How does an antibody grip a surface where greasy side chains sit among charged arginines and a flexible, glycine-tipped tail? Covering nonpolar groups is usually favorable, but taking water away from a charge has a cost. That is the problem posed by this site on the molybdopterin synthase sulfur carrier subunit from Pseudomonadota.

Target sequence: MIQLRYFASLREQLGRDTEAIEPSAGATVAELRAFLCARGEPWAAALAPEQRILAAVNQEMARPDSGVADGDEVAFFPPVTGG

Starting antibody Fv: VH: EVQLVESGGGLVQPGGSLRLSCAASGFPFEYYYMNWVRQAPGKGLEWVGEIEILLDDGTTHYAESVKGRFTISRDDSKNSLYLQMNSLKTEDTAVYYCARSDYIFTGFYRKNIGPAPWGQGTTVTVSS VL: DIVMTQTPLSLSVTPGQPASISCKSSQSLLDSDGTYALNWVLQKPGQSPQRLIYEVSKRVSGVPDRFSGSGSGTDFTLKISRVEAEDVGVYYCMQSLGPSTFGQGTKLEIK

The two are predicted to dock like this:
């Protein structure tokens, strides 16, 4: 299972902070995000491609094309604005 | 692996200017806040400033001792951090370190826990 | 700026003996998540600084368990249960609640 974590306002928008999904949902951060968007609301709005959402894989910041494997932890969160 | 390599240090007279560079590799540089930290000879560590990611408008923060004289910038296409130092004083003599901000992920948010890892440093000497 | 004050500024320790370093901050380091934003950094001779401990007591991966941190509010302590020769260097406390600031450093030497 891939372990998803949602932080900050994203956690509030989705109404949850964690879930587990099958590795078949996607092999990259971008694919996982698209999979989640395809669920419909509230995911479609919260993770829409135009939203500024960052990701981390196993506690390291990740790019959209970063790989994701079974057993990985993937976090999604909005960027921090201001100092 | 994360690598940070500072360059551009040297000898400069008081009132002069110098530009330091830091070449980064081994991580997605554009997603990390970056820091400059300095160490005067025989003294402790002093945080100089920080630049946020450009997604957050690239906001800069400075220690009071350098405000108005030093400018931090970044070029994400070159994985590079810069420190422009103007109106240099003898008390600016130090080894200057480039450091990445480190994060932990709490149950609520991503938390910045300060600079780590650090580069090897580049030496600036301000002397008449 | 949050001022960090360390004591002592130097220690000379016989190998195998304990060491203790105190750090005080000018204001509480309590973060909004209920943790304290206090870190310990070591600079070994001729090397760049490296973090040992974050959030008061959490060791960075690879840091031996003879290093321990404790404290809350404005008062924090780093302890080394048995000092080894490789532990020589300068220890700094550092706050990460706001723009990072460091204590003056504590130089640890072996007798």
């Amino acid at each position: 299972m891939i372990q998803l974590r949602y932080f900050a306002s994203l956690r509030e928008q989705l109404g949850r902070d964690t879930e587990a999904i099958e590795p078949s949902a996607g092999a990259t951060v971008a694919e996982l995000r698209a999979f989640l968007c395809a669920r419909g609301e509230p995911w479609a709005a919260a993770l829409a491609p135009e939203q500024r959402i960052l990701a981390a894989v196993n506690q390291e910041m990740a790019r959209p094309d970063s790989g994701v494997a079974d057993g990985d932890e993937v976090a999604f969160f909005p960027p921090v604005t201001g100092g | 692996e994360v690598q940070l390599v500072e360059s551009g240090g040297g000898l400069v007279q008081p009132g002069g200017s110098l530009r330091l560079s830091c070449a980064a590799s081994g991580f997605p540089f554009e997603y990390y806040y970056m820091n400059w930290v300095r160490q005067a000879p025989g003294k402790g560590l002093e945080w100089v400033g920080e630049i946020e990611i450009l997604l957050d408008d690239g906001t800069t923060h400075y220690a009071e001792s350098v405000k108005g004289r030093f400018t931090i910038s970044r070029d994400d296409s070159k994985n590079s951090l810069y420190l422009q130092m103007n109106s240099l004083k003898t008390e600016d003599t130090a080894v200057y370190y480039c450091a990445r901000s480190d994060y932990i992920f709490t149950g609520f948010y991503r938390k910045n826990i300060g600079p780590a890892p650090w580069g090897q440093g580049t030496t600036v000497t301000v002397s008449s | 700026d949050i001022v960090m004050t360390q004591t002592p500024l130097s220690l000379s320790v016989t190998p195998g003996q304990p060491a203790s370093i105190s750090c005080k901050s000018s204001q509480s380091l309590l973060d909004s998540d209920g943790t304290y934003a206090l870190n310990w950094v070591l600079q070994k001779p001729g090397q760049s600084p490296q973090r040992l401990i974050y959030e008061v007591s959490k060791r960075v991966s690879g840091v031996p368990d003879r290093f321990s941190g404790s404290g809350s509010g404005t008062d924090f302590t780093l302890k080394i249960s048995r000092v080894e020769a490789e532990d020589v260097g300068v220890y700094y406390c550092m706050q990460s609640l706001g723009p990072s600031t460091f204590g003056q450093g504590t130089k640890l030497e072996i007798k």

Structures and outcomes here are computed rather than measured, with each verdict reflecting how a structure prediction model rates the interface. The prefixes H: and L: mark the antibody's heavy and light chains, numbered sequentially, and unprefixed residues belong to the target. Each trial starts from the parent, the best design so far.

## Trial 1: Three heavy-chain loops

Q: H:Phe105 nestles against Phe7, Ala56, Gln59, Met61 and Phe77, while H:Phe29 grazes Arg63 and H:Asp56 meets Thr81. What happens with H:Phe29→Gln, H:Asp56→Met and H:Phe105→Gln?

A: The variant ranks worse, and its pose is uncertain. A polar amide probably suits the largely greasy patch less than a ring does, though the other mutations may contribute.

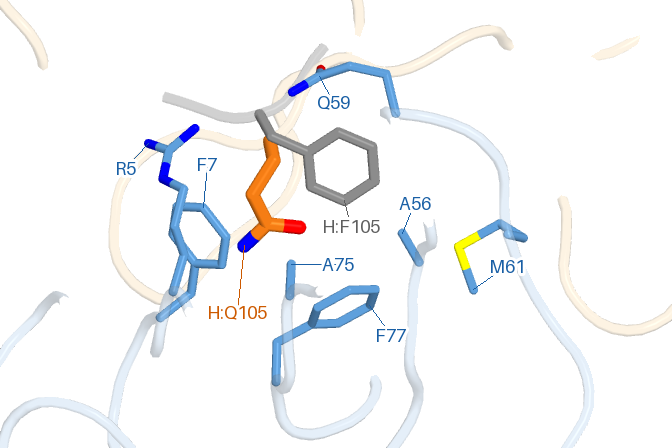
H:Phe105→Gln on the parent's pose near Phe7, Met61 and Phe77, with the old side chain gray, the new one orange and target residues blue. Here and below, any dashes link polar atoms that lie close in one sampled model; a bond that most other predictions lack is treated as absent in the text.

## Trial 2: An acid becomes a ring

Q: H:Glu30 forms a salt bridge with Arg63. How does H:Glu30→Trp fare?

A: It is a poorer predicted binder, with no reliable placement on the target. Tryptophan can stack on arginine, but this lone mutation suggests that Arg63 is better served by an opposite charge.

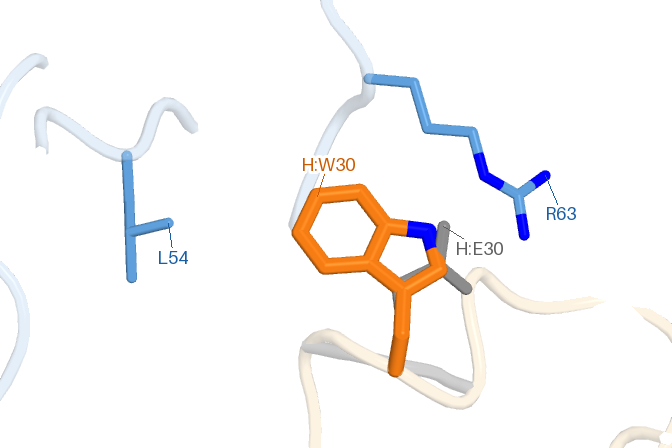
H:Glu30→Trp overlaid on the parent's pose, beside Leu54 and Arg63.

## Trial 3: Beside two arginines

Q: H:Pro28 rests on Met61 and Arg63. H:Phe108 lies against Arg11 and shares a backbone hydrogen bond with Ala8. What do H:Pro28→Tyr and H:Phe108→Glu do?

A: Together they rank worse, leaving no trustworthy contacts to inspect. Glutamate could in principle pair with Arg11, but losing the ring or proline's rigidity may cost more.

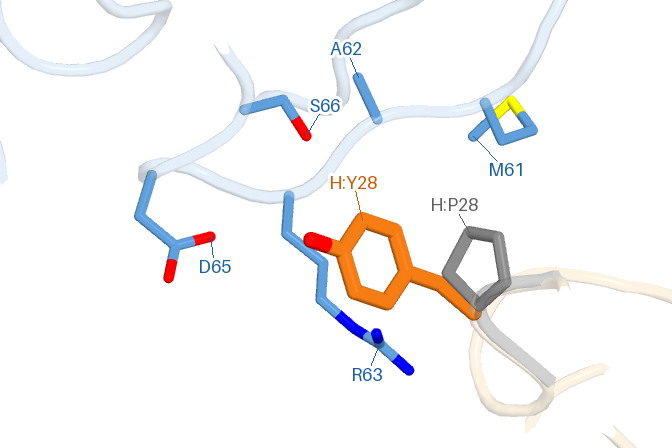
H:Pro28→Tyr placed on the parent's pose near Met61, Ala62 and Arg63.

## Trial 4: Two hydroxyls and a charge

Q: H:Phe29 brushes Arg63, H:Tyr33 skims Val80 and Gly82, and H:Tyr103 leans on Met61. What follows from H:Phe29→Glu, H:Tyr33→Phe and H:Tyr103→Phe?

A: The result is a poorer predicted binder whose position is unresolved. The hydroxyls may matter, or H:Phe29 may support its own loop from within.

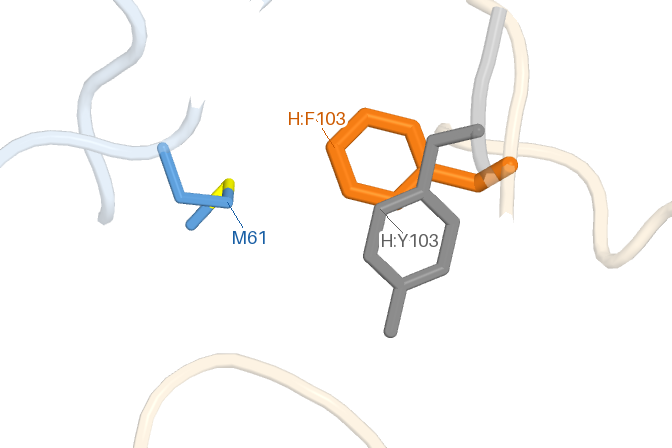
H:Tyr103→Phe next to Met61.

## Trial 5: Moving an acid

Q: H:Asp56 touches Thr81, while H:Phe29 and H:Tyr109 only just reach Arg63 and Phe7, respectively. How about H:Phe29→Glu, H:Asp56→Ile and H:Tyr109→Phe?

A: This ranks worse and yields no dependable pose. Every variant replacing H:Phe29 with a polar residue has lost ground, hinting at a structural role, but that change never occurs alone.

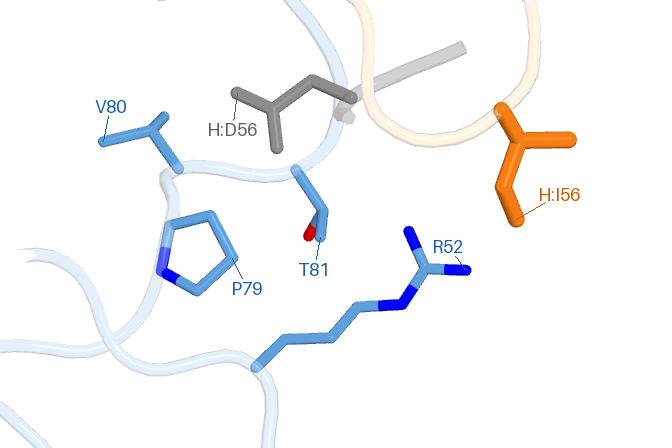
H:Asp56→Ile laid onto the parent's pose near Arg52, Pro79 and Thr81.

## Trial 6: A side chain for glycine

Q: H:Gly107 makes only glancing contact with Arg5 and Phe7. What does H:Gly107→Asp change?

A: It gives a better predicted binder, which becomes the parent. The aspartate forms a salt bridge with Arg5, and this charge pairing is the likely source of the gain.

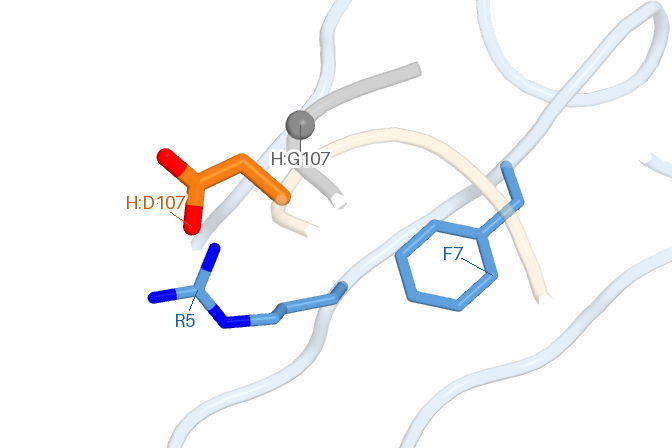
H:Gly107→Asp beside Arg5 and Phe7.

## Trial 7: Smaller residues in CDR-H3

Q: H:Tyr103 contacts Met61, and H:Arg110 lies along Met61 and Phe77. Where do H:Tyr103→Phe and H:Arg110→Gly lead?

A: The pair ranks worse than the new parent, and the complex is uncertain. Glycine leaves no side chain to cover those nonpolar residues and may loosen the loop, although the missing hydroxyl could also matter.

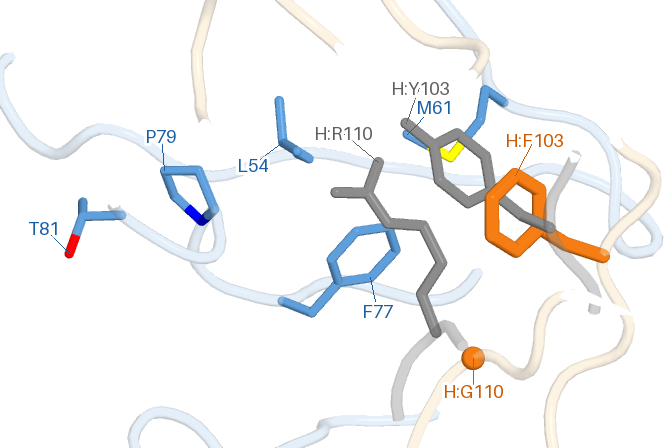
H:Arg110→Gly and H:Tyr103→Phe near Met61 and Phe77.

## Trial 8: Neighbors in CDR-H2

Q: H:Leu55 sits against Arg52, Leu54 and Pro79, with a backbone hydrogen bond to Arg52. In this parent, H:Asp56 forms a salt bridge with Arg52. What comes of H:Leu55→Met and H:Asp56→Leu?

A: The design ranks better, and both mutations carry forward. H:Met55 keeps the same contacts, while H:Leu56 gives up the salt bridge and settles against Pro79. Nonpolar contact may be worth more here than the charge pair, though neither mutation is tested alone.

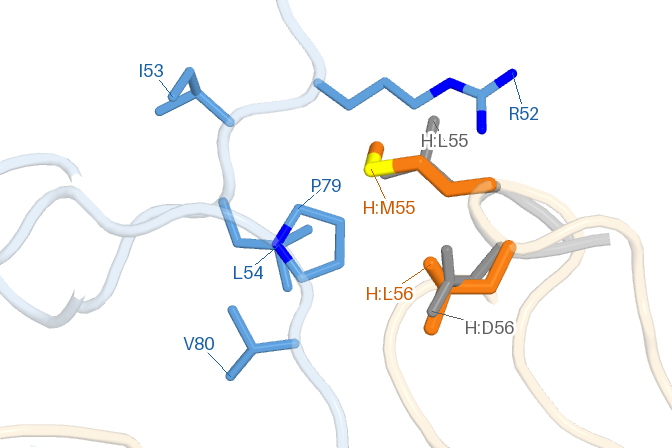
H:Leu55→Met and H:Asp56→Leu with Arg52, Leu54 and Pro79.

## Trial 9: A light-chain serine

Q: L:Ser96, in CDR-L3, has no consistent contact with the target. What is the effect of L:Ser96→Ile?

A: The ranking is about the same, so the parent stays. Isoleucine finds no lasting contact either, which probably explains the indifference.

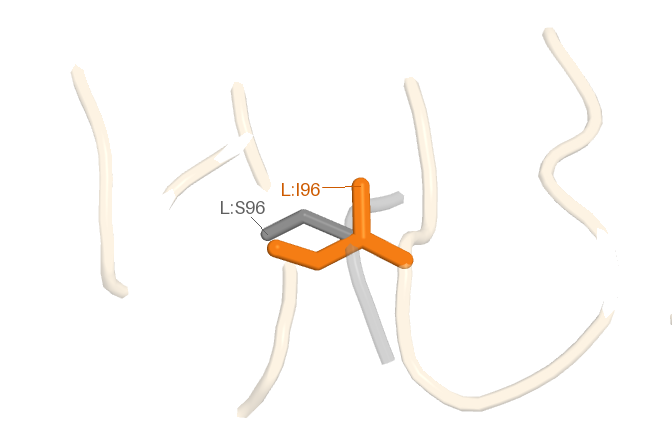
L:Ser96→Ile, with no target residue close enough to draw.

## Trial 10: Leucine and proline in CDR-H3

Q: H:Phe105 touches Ala56, Gln59, Met61 and Phe77. H:Asp107 holds Arg5 through a salt bridge and a backbone hydrogen bond. How do H:Phe105→Leu and H:Asp107→Pro fare?

A: They make a far poorer predicted binder that cannot be placed with confidence. Leucine lacks the ring's broad face, while proline removes both a charge and a backbone NH. Either could be responsible.

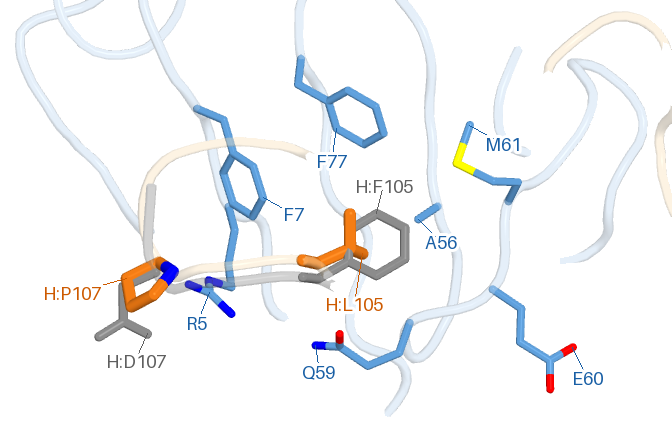
H:Phe105→Leu and H:Asp107→Pro near Arg5, Phe7, Met61 and Phe77.

## Trial 11: Aromatics in CDR-H1

Q: H:Pro28 meets Met61 and Arg63, H:Glu30 pairs with Arg63, and H:Met55 contacts Arg52, Leu54 and Pro79. What happens with H:Pro28→Tyr, H:Glu30→Phe and H:Met55→Ile?

A: The combination ranks far worse, with no clear pose. Losing the acid beside Arg63 is a plausible cause, as in trial 2, but the other mutations may add to it.

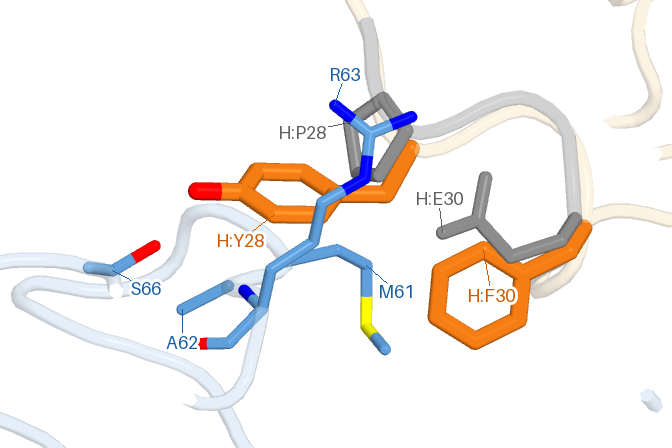
H:Pro28→Tyr and H:Glu30→Phe overlaid on the parent's pose near Met61 and Arg63.

## Trial 12: Small branched residues

Q: H:Pro28 rests against Met61 and Arg63, while H:Ile53 lightly brushes Leu54 and Pro79. What do H:Pro28→Thr and H:Ile53→Val bring?

A: Modest as they look, they give a far poorer predicted binder with an unsettled pose. Proline may hold CDR-H1 in shape, or isoleucine may brace CDR-H2. The contacts cannot say which.

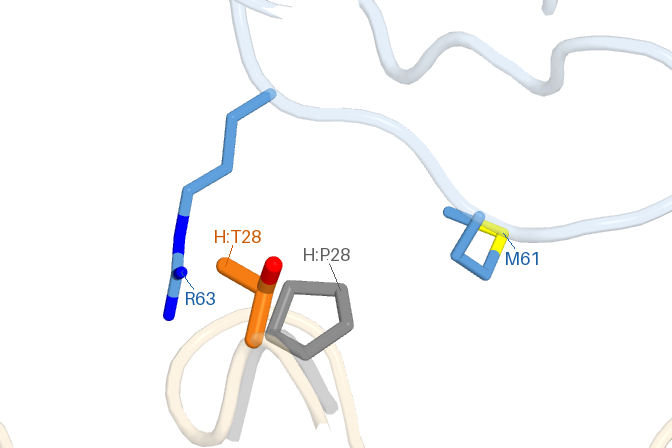
H:Pro28→Thr set on the parent's pose beside Met61 and Arg63.

## Trial 13: Changes in both chains

Q: H:Arg110 contacts Met61 and Phe77 and hydrogen-bonds to the backbone of Gly83. H:Asn112 grazes Gly82 and Gly83, and L:Thr35 has no stable target contact. How about H:Arg110→Val, H:Asn112→Leu and L:Thr35→Asn?

A: This design ranks far better and becomes the parent. H:Val110 fits against Phe7, Phe77 and Val80, and H:Leu112 also meets Val80. H:Tyr103 picks up Met61 and Val80, and H:Thr106 gains a backbone hydrogen bond to Arg5, while H:Asp107 loses its salt bridge. A nonpolar cluster around Val80 likely drives the gain, though no single mutation can take the credit.

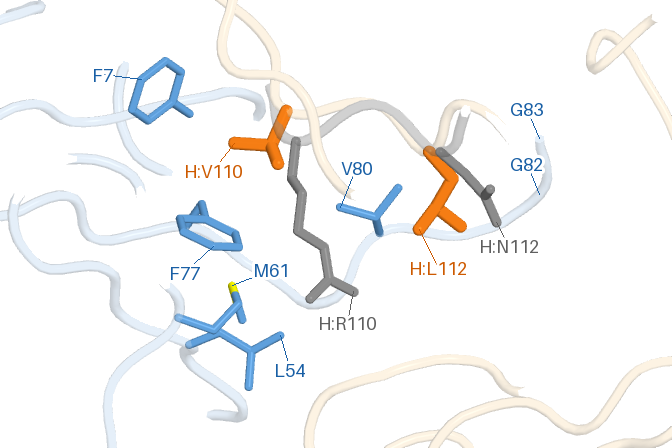
H:Arg110→Val and H:Asn112→Leu with Phe7, Phe77 and Val80.

## Trial 14: Trading rings and acids

Q: H:Tyr31 spans Leu54, Met61, Ala62 and Arg63, while H:Asp107 now only skims Arg5 and Phe7. What follows from H:Tyr31→Glu and H:Asp107→Tyr?

A: The variant ranks worse. H:Glu31 retains only Met61. H:Tyr107 makes a backbone hydrogen bond to Arg5, but H:Phe108 loses Ala8 and Arg11, and H:Tyr109 loses Ala8. Thinner contact in both loops probably explains the decline.

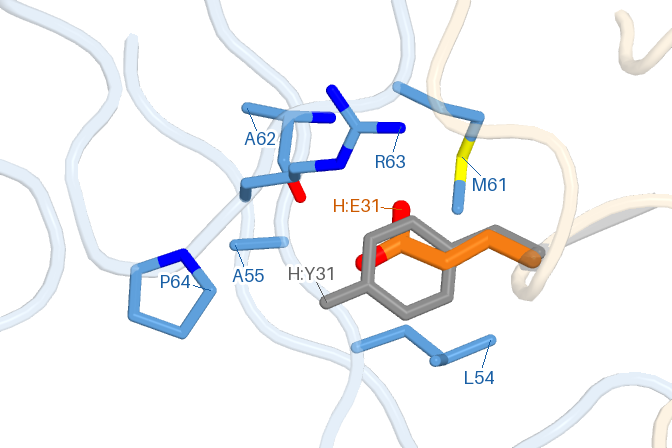
H:Tyr31→Glu near Leu54, Met61, Ala62 and Arg63.

## Trial 15: Two tyrosines

Q: H:Tyr31 covers Leu54, Met61, Ala62 and Arg63, and H:Tyr103 bridges Met61 and Val80. What do H:Tyr31→Phe and H:Tyr103→Val do?

A: They produce a far poorer predicted binder. H:Phe31 loses Met61 but keeps its other partners, and H:Val103 no longer reaches Val80. Tyrosine's length may matter at either position or both.

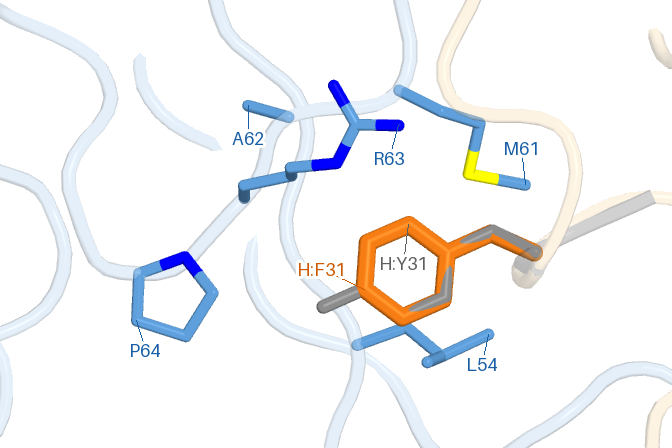
H:Tyr31→Phe beside Leu54, Met61, Ala62 and Arg63.

## What this target wants

The best design comes from trial 13. It carries H:Leu55→Met, H:Asp56→Leu, H:Gly107→Asp, H:Arg110→Val, H:Asn112→Leu and L:Thr35→Asn, ranks far better than the start, and has a confidently predicted interface.

Final Fv: VH: EVQLVESGGGLVQPGGSLRLSCAASGFPFEYYYMNWVRQAPGKGLEWVGEIEILMLDGTTHYAESVKGRFTISRDDSKNSLYLQMNSLKTEDTAVYYCARSDYIFTDFYVKLIGPAPWGQGTTVTVSS VL: DIVMTQTPLSLSVTPGQPASISCKSSQSLLDSDGNYALNWVLQKPGQSPQRLIYEVSKRVSGVPDRFSGSGSGTDFTLKISRVEAEDVGVYYCMQSLGPSTFGQGTKLEIK

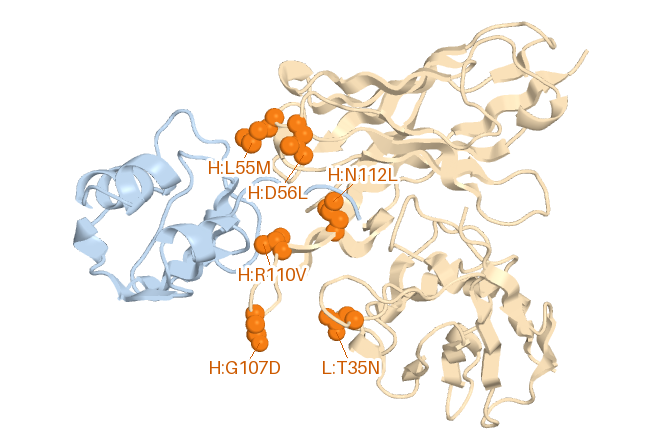
The final complex, with the target pale blue, the binder pale orange and side chains that differ from the start as orange spheres.

The predictions favor a heavy-chain interface with a nonpolar center: H:Phe105 and H:Val110 against Phe7 and Phe77, H:Leu112 on Val80, and H:Met55 and H:Leu56 at Pro79. The long aromatic side chains of H:Tyr31 and H:Tyr103 cover Met61.

Around that center, they favor an acid at H:Glu30 for Arg63 and retain backbone hydrogen bonds to Arg5, Ala8 and Arg52. H:Asp107 helps when introduced, although its salt bridge does not persist.

They disfavor aromatics in place of H:Glu30 and, on evidence from combined mutations only, replacing H:Pro28, making H:Phe29 polar, or removing the rings of H:Tyr31, H:Tyr103, H:Phe105 and H:Phe108.